A binder for this site on the DUF4268 domain-containing protein from Blautia faced a mixed chemical problem. It had to cover aromatic and aliphatic side chains, many on one helix, while accommodating the charged residues beside them.

Target sequence: MESCIKILFSDANFSRIFNKRKPTTDHWMDFSIGSSACHIAVSQIQKRKAVDVELYINDDKELFKSLFAHKDEIEKNMEMELEWKELPERKASRILIEKTVDLDDRATWPEQFDYIMDTCIKMKRAFKRYL

Starting minibinder, 83 residues: MLSEEEEKSLFKILFYLFLGKEELRRLIKSGKFEKVVREELDEIAELMVRYFARSLGLNEEEKEEKRKLYRRWIDEIIEELRQ

Predicted complex (target, then binder):
């Protein structure tokens, strides 16, 4: 792998040029999982130094309840415990996993990148079966 | 399996998550830092190549095809941020 050094991050240039004191950007990632009612989203929560990966259900409490009925099987297939938030007083429902992550620590970026990729793909695979 | 559209969406989100979308926009609009921004985007793109090379067993030719695709997406992202 002759590009190993190029794969690694340039810590000095990043620190001097990028000011990330308070990134508050949320991104909707449109992973199709066989339904127009939901998608997978990834968010950084700067206040508590965390990353959320979630299935976001726009406005479909019946879908939430249907998925919840398979909670144990879904979590077993992902090998992860999820937070199941129906949010009955809001239109959206959210099914998420949160990981404490300091994204200002570039030394951990390869590990966190792999985690986010794995989690998104596992979530799509695990939920697709029930849609 | 991710569709190309899904892969591109994940690509953009990971860039913005790790580097900060508004910070990237600020640097690009300044006209002074495009080379450094491209270097950072290339490093993150290599993480994505590494991920798929391991998970899908990509050979060197397939890895290079991913790099060409990601360079095209980097060009698009930079142009979007310039606007």
């Amino acid at each position: 792998m002759e590009s190993c050094i190029k794969i690694l991050f340039s810590d000095a240039n990043f620190s001097r040029i990028f000011n990330k004191r308070k990134p508050t950007t949320d991104h909707w990632m449109d992973f199709s999982i066989g339904s127009s009612a939901c998608h997978i989203a990834v968010s950084q929560i700067q206040k508590r130094k965390a990353v959320d990966v979630e299935l976001y259900i726009n406005d479909d409490k019946e879908l939430f309840k249907s998925l919840f009925a398979h909670k144990d099987e879904i979590e077993k297939n992902m090998e992860m415990e999820l937070e199941w938030k129906e949010l009955p007083e809001r239109k959206a429902s959210r099914i998420l996993i949160e990981k404490t992550v300091d994204l200002d620590d570039r030394a951990t970026w390869p590990e966190q990148f792999d985690y986010i990729m794995d989690t998104c793909i596992k979530m799509k695979r695990a939920f697709k079966r029930y849609l | 399996m991710l569709s190309e559209e899904e892969e591109k969406s994940l690509f953009k989100i990971l860039f913005y998550l790790f580097l900060g979308k508004e910070e990237l926009r600020r640097l690009i609009k300044s006209g002074k830092f495009e080379k450094v921004v491209r270097e950072e985007l290339d490093e993150i793109a290599e993480l994505m190549v590494r991920y798929f090379a391991r998970s899908l067993g990509l050979n060197e030719e397939e890895k290079e095809e991913k790099r060409k695709l990601y360079r095209r997406w980097i060009d698009e992202i930079i142009e979007e941020l310039r606007q």

All structures and binding outcomes here came from computation, with nothing measured experimentally. Each variant carried one binder mutation and was compared with the parent, the best design up to that point.

## Variant 1: E39L

Glu39, in binder helix 3, had no stable target contact. With E39L, the binder was expected to bind less tightly. Leucine made no lasting contact either, but the pose shifted and binder Leu19 lost target Trp109, among other changes, suggesting an indirect effect.

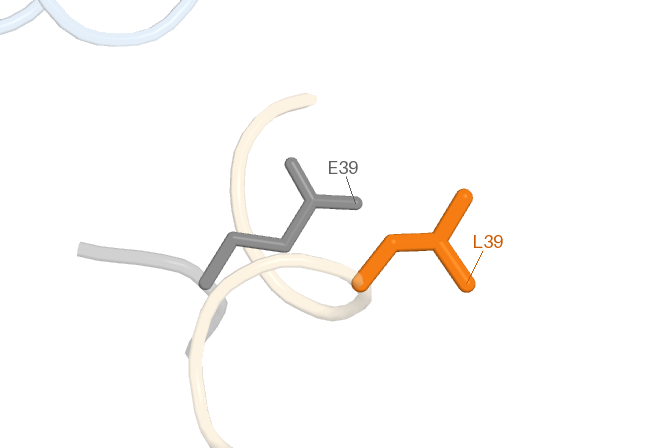
E39L with the old binder overlaid on the new pose, old side chain gray and new orange; target residues, blue in close-ups, are too distant to appear. Dashes in these pictures mark polar contacts in a single prediction; the text follows the consensus of the predictions, so the two can differ.

## Variant 2: G20T

Gly20, in the loop after binder helix 1, did not engage the target. G20T left the predicted hold looser than the parent's. Threonine found no steady partner, and neighboring Leu19 lost target Trp109. A β-branched residue may have suited this turn less well than flexible glycine.

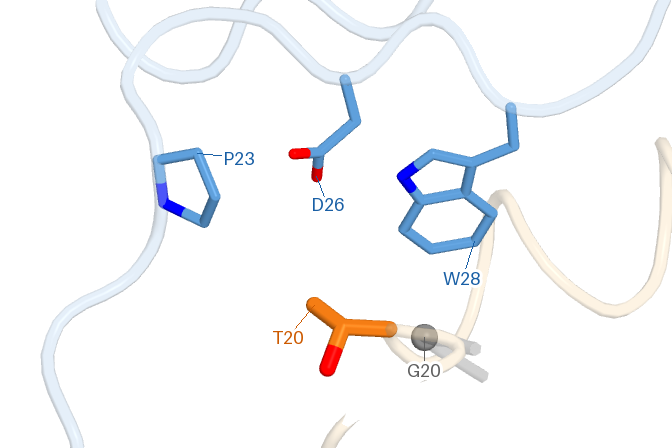
G20T with the old binder overlaid on the new pose, near target Pro23, Asp26 and Trp28.

## Variant 3: Y51A

Tyr51, in binder helix 3, lay against target Asp114, Met117, Asp118 and Ile121 and hydrogen-bonded to Asp118. Here Y51A sharply lowered predicted binding. Alanine touched target Phe113, Asp114 and Met117 but fell short of Asp118 and Ile121. The ring's reach and its hydroxyl probably both mattered.

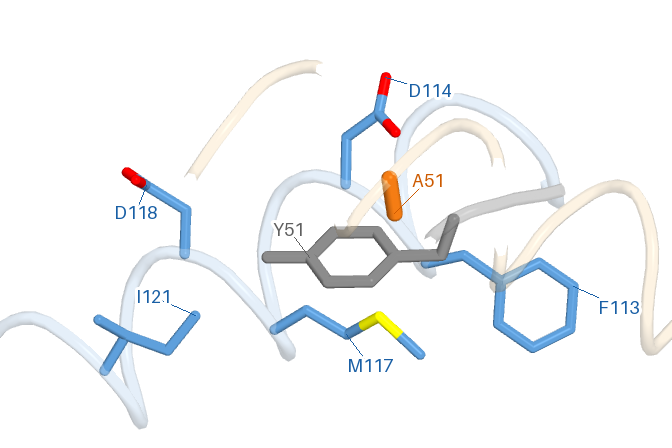
Y51A beside target Phe113, Asp114, Met117, Asp118 and Ile121.

## Variant 4: E23L

Glu23, in binder helix 2, touched target Phe18 and hydrogen-bonded to the backbone of target Asn19. Introduced into this binder, E23L was a major setback for computed binding. The variant could not be placed reliably on the target, so its contacts offered no explanation.

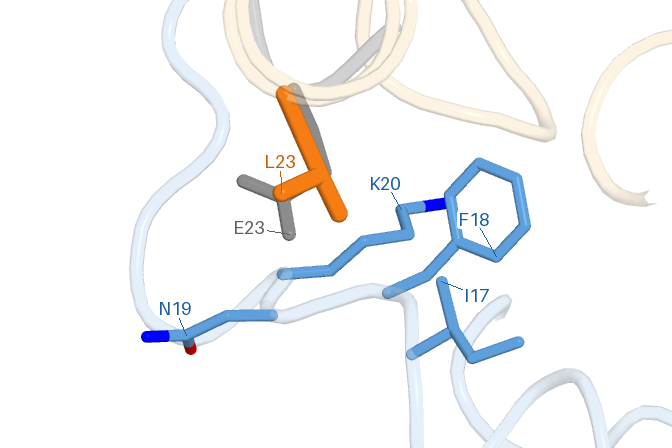
E23L overlaid on the parent's pose, with target Ile17, Phe18, Asn19 and Lys20.

## Variant 5: E43Y

Glu43, in binder helix 3, formed a salt bridge with target Arg106. Variant E43Y had higher predicted affinity than the parent. Tyrosine settled against target Trp109, and binder Glu23 picked up target Arg21. Covering the indole with another ring was plausibly worth more than the ion pair, which competed with water. E43Y was carried forward.

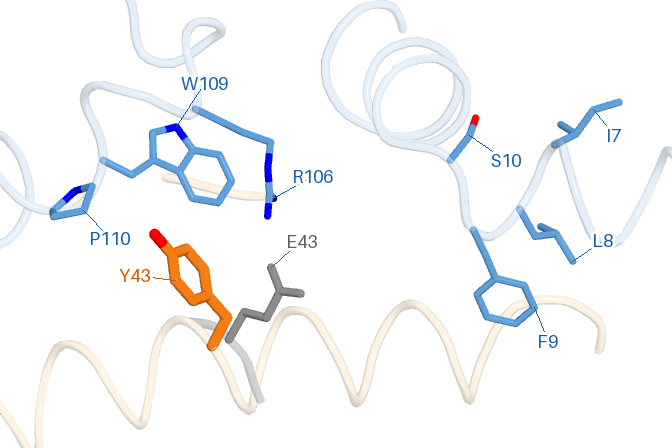
E43Y with target residues including Arg106, Trp109 and Pro110.

## Variant 6: L47D

Leu47, in binder helix 3, rested on target Pro110 and Phe113. With L47D, the binder was expected to bind far less tightly. No dependable pose emerged. A likely cause was the cost of stripping water from a carboxylate facing nonpolar rings.

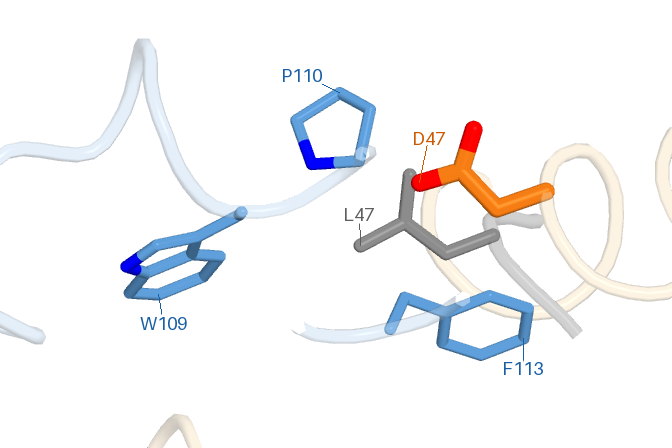
L47D near target Trp109, Pro110 and Phe113.

## Variant 7: L27A

Leu27, in binder helix 2, contacted target Ile17 and Phe18. L27A left the modelled hold about as it was, and the parent was kept. The pose shifted, and alanine only grazed target Phe14. Either the leucine contributed little, or new contacts, such as binder Leu10 with target Phe31, compensated.

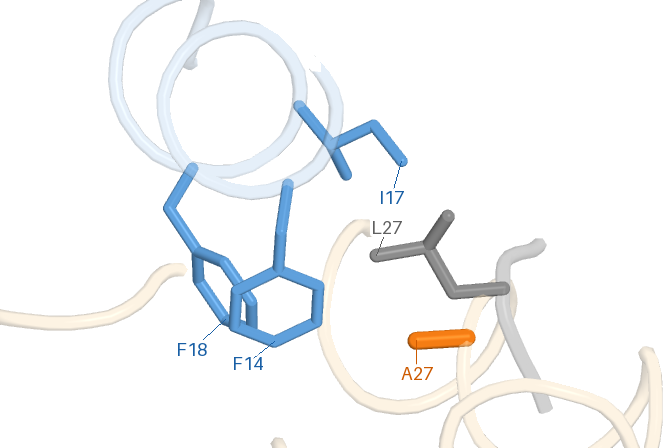
L27A with target Phe14, Ile17 and Phe18.

## Variant 8: S30E

Ser30, in binder helix 2, had no regular partner on the target. Here S30E kept predicted binding roughly steady and was not adopted. Glutamate also stayed clear of the target, presumably leaving its charge in water.

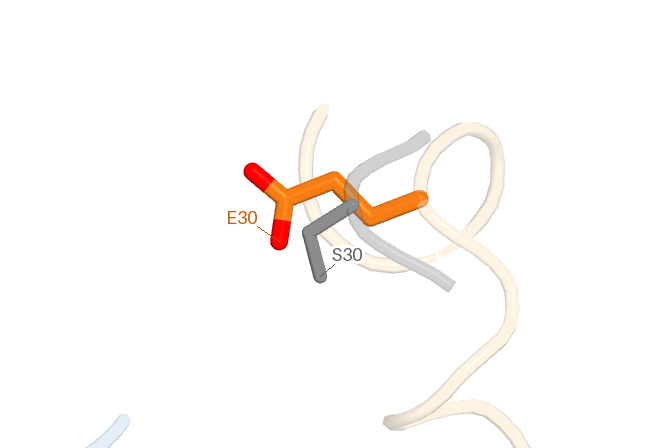
S30E, with no target residue near enough to show.

## Variant 9: F33L

Phe33, in the loop before binder helix 3, leaned on target Ile17. F33L was an essentially neutral change for computed binding, so phenylalanine stayed. Leucine only brushed Ile17, suggesting that this contact was dispensable or offset by gains elsewhere.

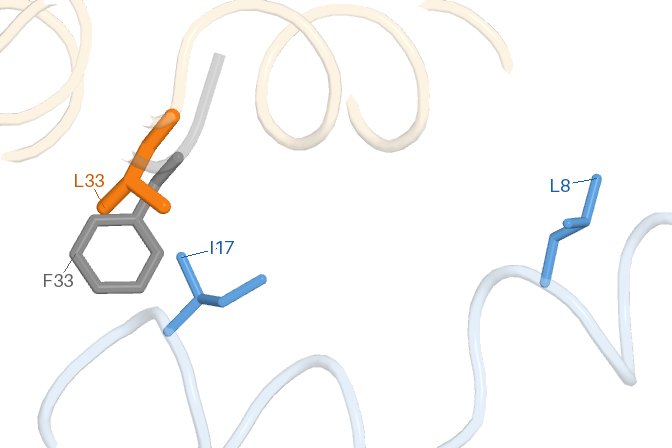
F33L near target Leu8 and Ile17.

## Variant 10: L47I

L47I substituted an isomer for the binder leucine covering target Pro110 and Phe113. The variant's predicted affinity was lower than the parent's. Isoleucine kept both partners, but binder Met48 lost target Phe113 and binder Phe52 lost target Met117. Branching closer to the backbone may have disturbed the fit of helix 3.

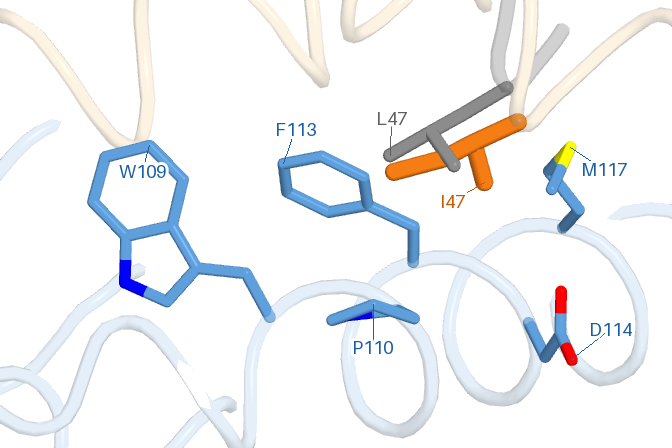
L47I with target Trp109, Pro110, Phe113, Asp114 and Met117.

## Variant 11: E22V

Glu22, early in binder helix 2, made no persistent target contact. With E22V, the binder was expected to bind about as tightly, and the parent stood. Valine made none either, so its nonpolar surface apparently had nothing to cover.

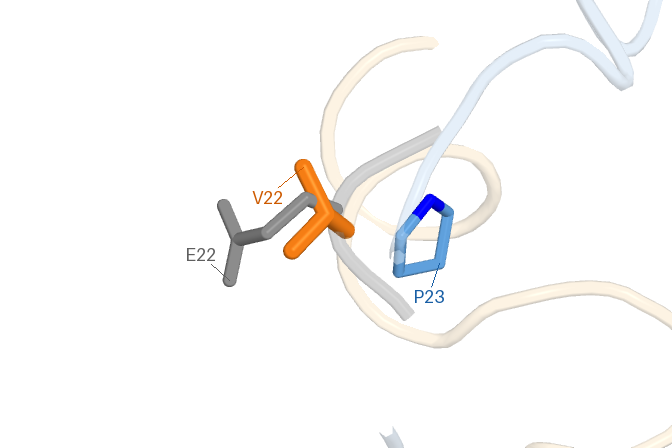
E22V near target Pro23.

## Variant 12: K35R

Lys35, in binder helix 3, lacked a steady target partner. K35R left the predicted hold essentially unchanged and was not retained. Arginine preserved the charge and altered no contacts, as might be expected outside the interface.

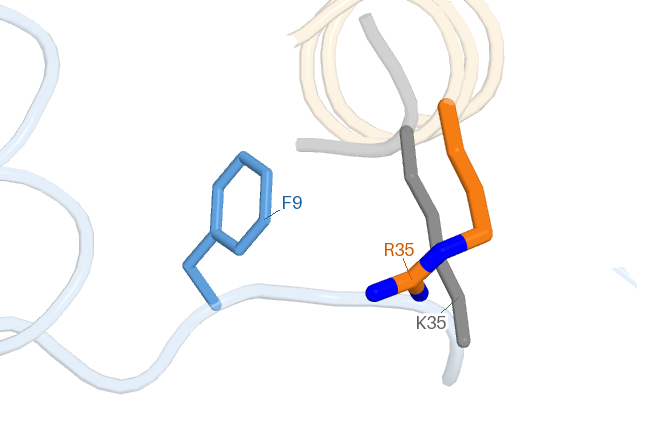
K35R near target Phe9.

## Variant 13: E23P

In the current parent, binder Glu23 lay against target Arg21 and formed a salt bridge with it. Here E23P raised predicted binding. Proline had no stable target contact, but the pose shifted. Binder Leu10 gained target Phe31 and Ile121, and binder Arg50 formed a salt bridge with target Asp114, while binder Met1 and Val36 lost contacts.

Since leucine here had fared badly in the starting design, removing the charge was unlikely to be the whole explanation. Proline may instead have constrained the start of helix 2 and helped reseat the binder. E23P joined E43Y in the parent.

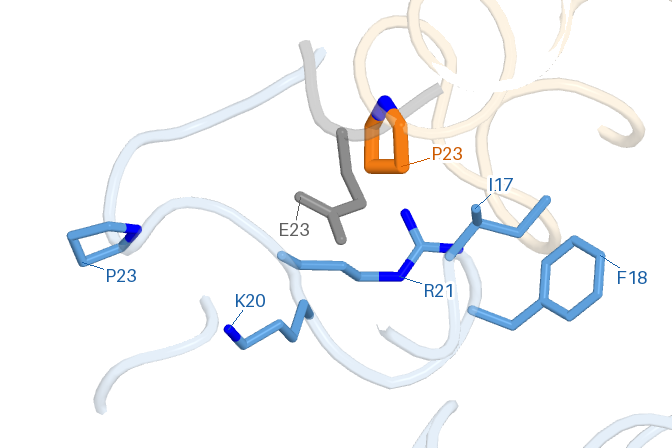
E23P with target Ile17, Phe18, Lys20, Arg21 and Pro23.

## Variant 14: L19G

Leu19, at the end of binder helix 1, packed against target Trp109. Introduced into this parent, L19G was a large setback for modelled binding. Glycine lost Trp109 and only skimmed target Phe18, while binder Leu10 lost target Phe31 and Ile121. Removing the side chain probably uncovered part of the indole and loosened the helix end.

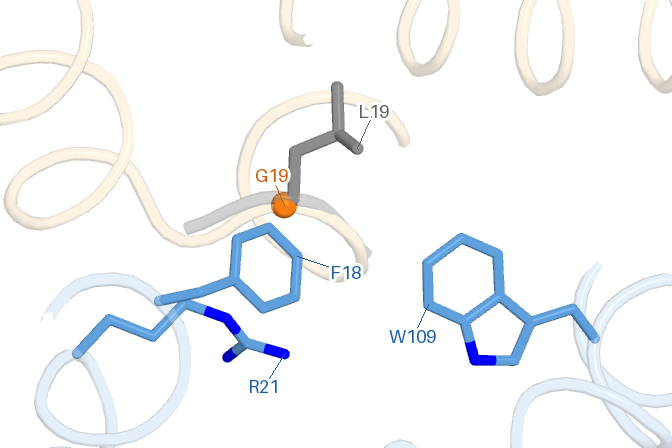
L19G with target Phe18, Arg21 and Trp109.

## Variant 15: F33Y

Binder loop residue Phe33 no longer had a steady target contact in this parent. Variant F33Y had much lower predicted affinity. Tyrosine touched target Phe14 and hydrogen-bonded to its backbone, while binder Leu10 lost target Ile121. These contacts did not readily explain so large a drop, although desolvating the hydroxyl may have contributed.

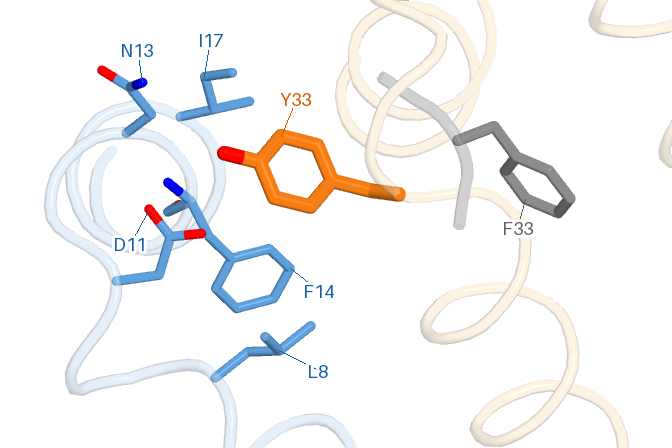
F33Y among target Leu8, Asp11, Asn13, Phe14 and Ile17.

## Variant 16: Y51V

Binder Tyr51 still spanned target Asp114, Met117, Asp118 and Ile121, with its hydrogen bond to Asp118. With Y51V, the binder was expected to bind much less tightly. Like alanine, valine touched target Phe113, Asp114 and Met117 but missed Asp118 and Ile121. A short hydrophobic side chain apparently could not replace a long one with a polar tip.

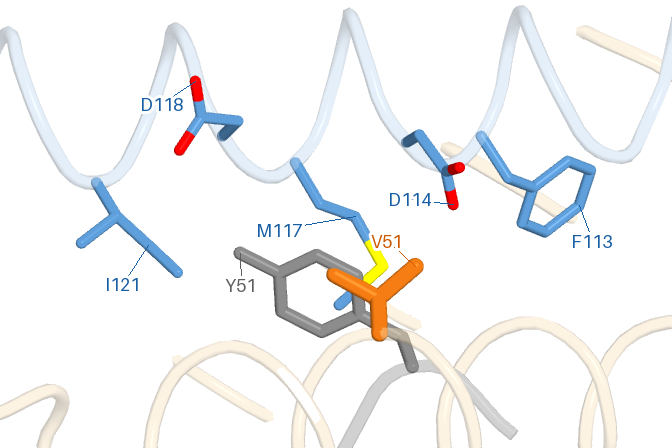
Y51V beside target Phe113, Asp114, Met117, Asp118 and Ile121.

The best design overall was E23P/E43Y, which had a confidently modelled interface and was predicted to bind far better than the start.

Final sequence: MLSEEEEKSLFKILFYLFLGKEPLRRLIKSGKFEKVVREELDYIAELMVRYFARSLGLNEEEKEEKRKLYRRWIDEIIEELRQ

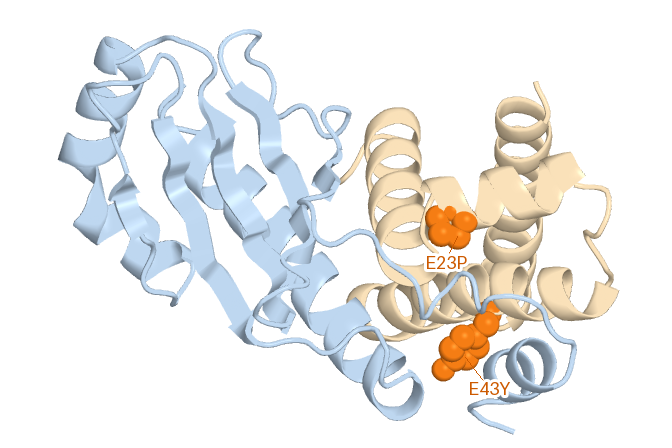
The final complex, with the target pale blue, the binder pale orange and the E23P/E43Y side chains as orange spheres.

The predictions favored a nonpolar binder face along the target helix bearing Trp109, Phe113 and Met117. Binder position 19 did best with leucine and position 43 with tyrosine, both against target Trp109. Position 47 favored leucine over target Pro110 and Phe113, and position 51 a tyrosine reaching target Asp118 and Ile121. Proline was preferred at binder position 23, probably for its backbone shape.

Binder Leu10, Ile13, Leu14, Leu17, Phe18, Ile44, Met48 and Phe52 filled out the modelled core. Salt bridges edged it, linking binder Glu6 to target Lys124, binder Glu40 to target Arg106, and binder Arg50 and Arg54 to target Asp114. None of these positions was mutated, so their importance was inferred from contacts alone.

The mutations tried at binder positions 22, 27, 30 and 35 made little predicted difference. The predictions argued against shrinking Leu19 or Tyr51, placing negative charge or β-branching at 47, adding a hydroxyl to Phe33, and introducing threonine at 20 or leucine at 23 or 39.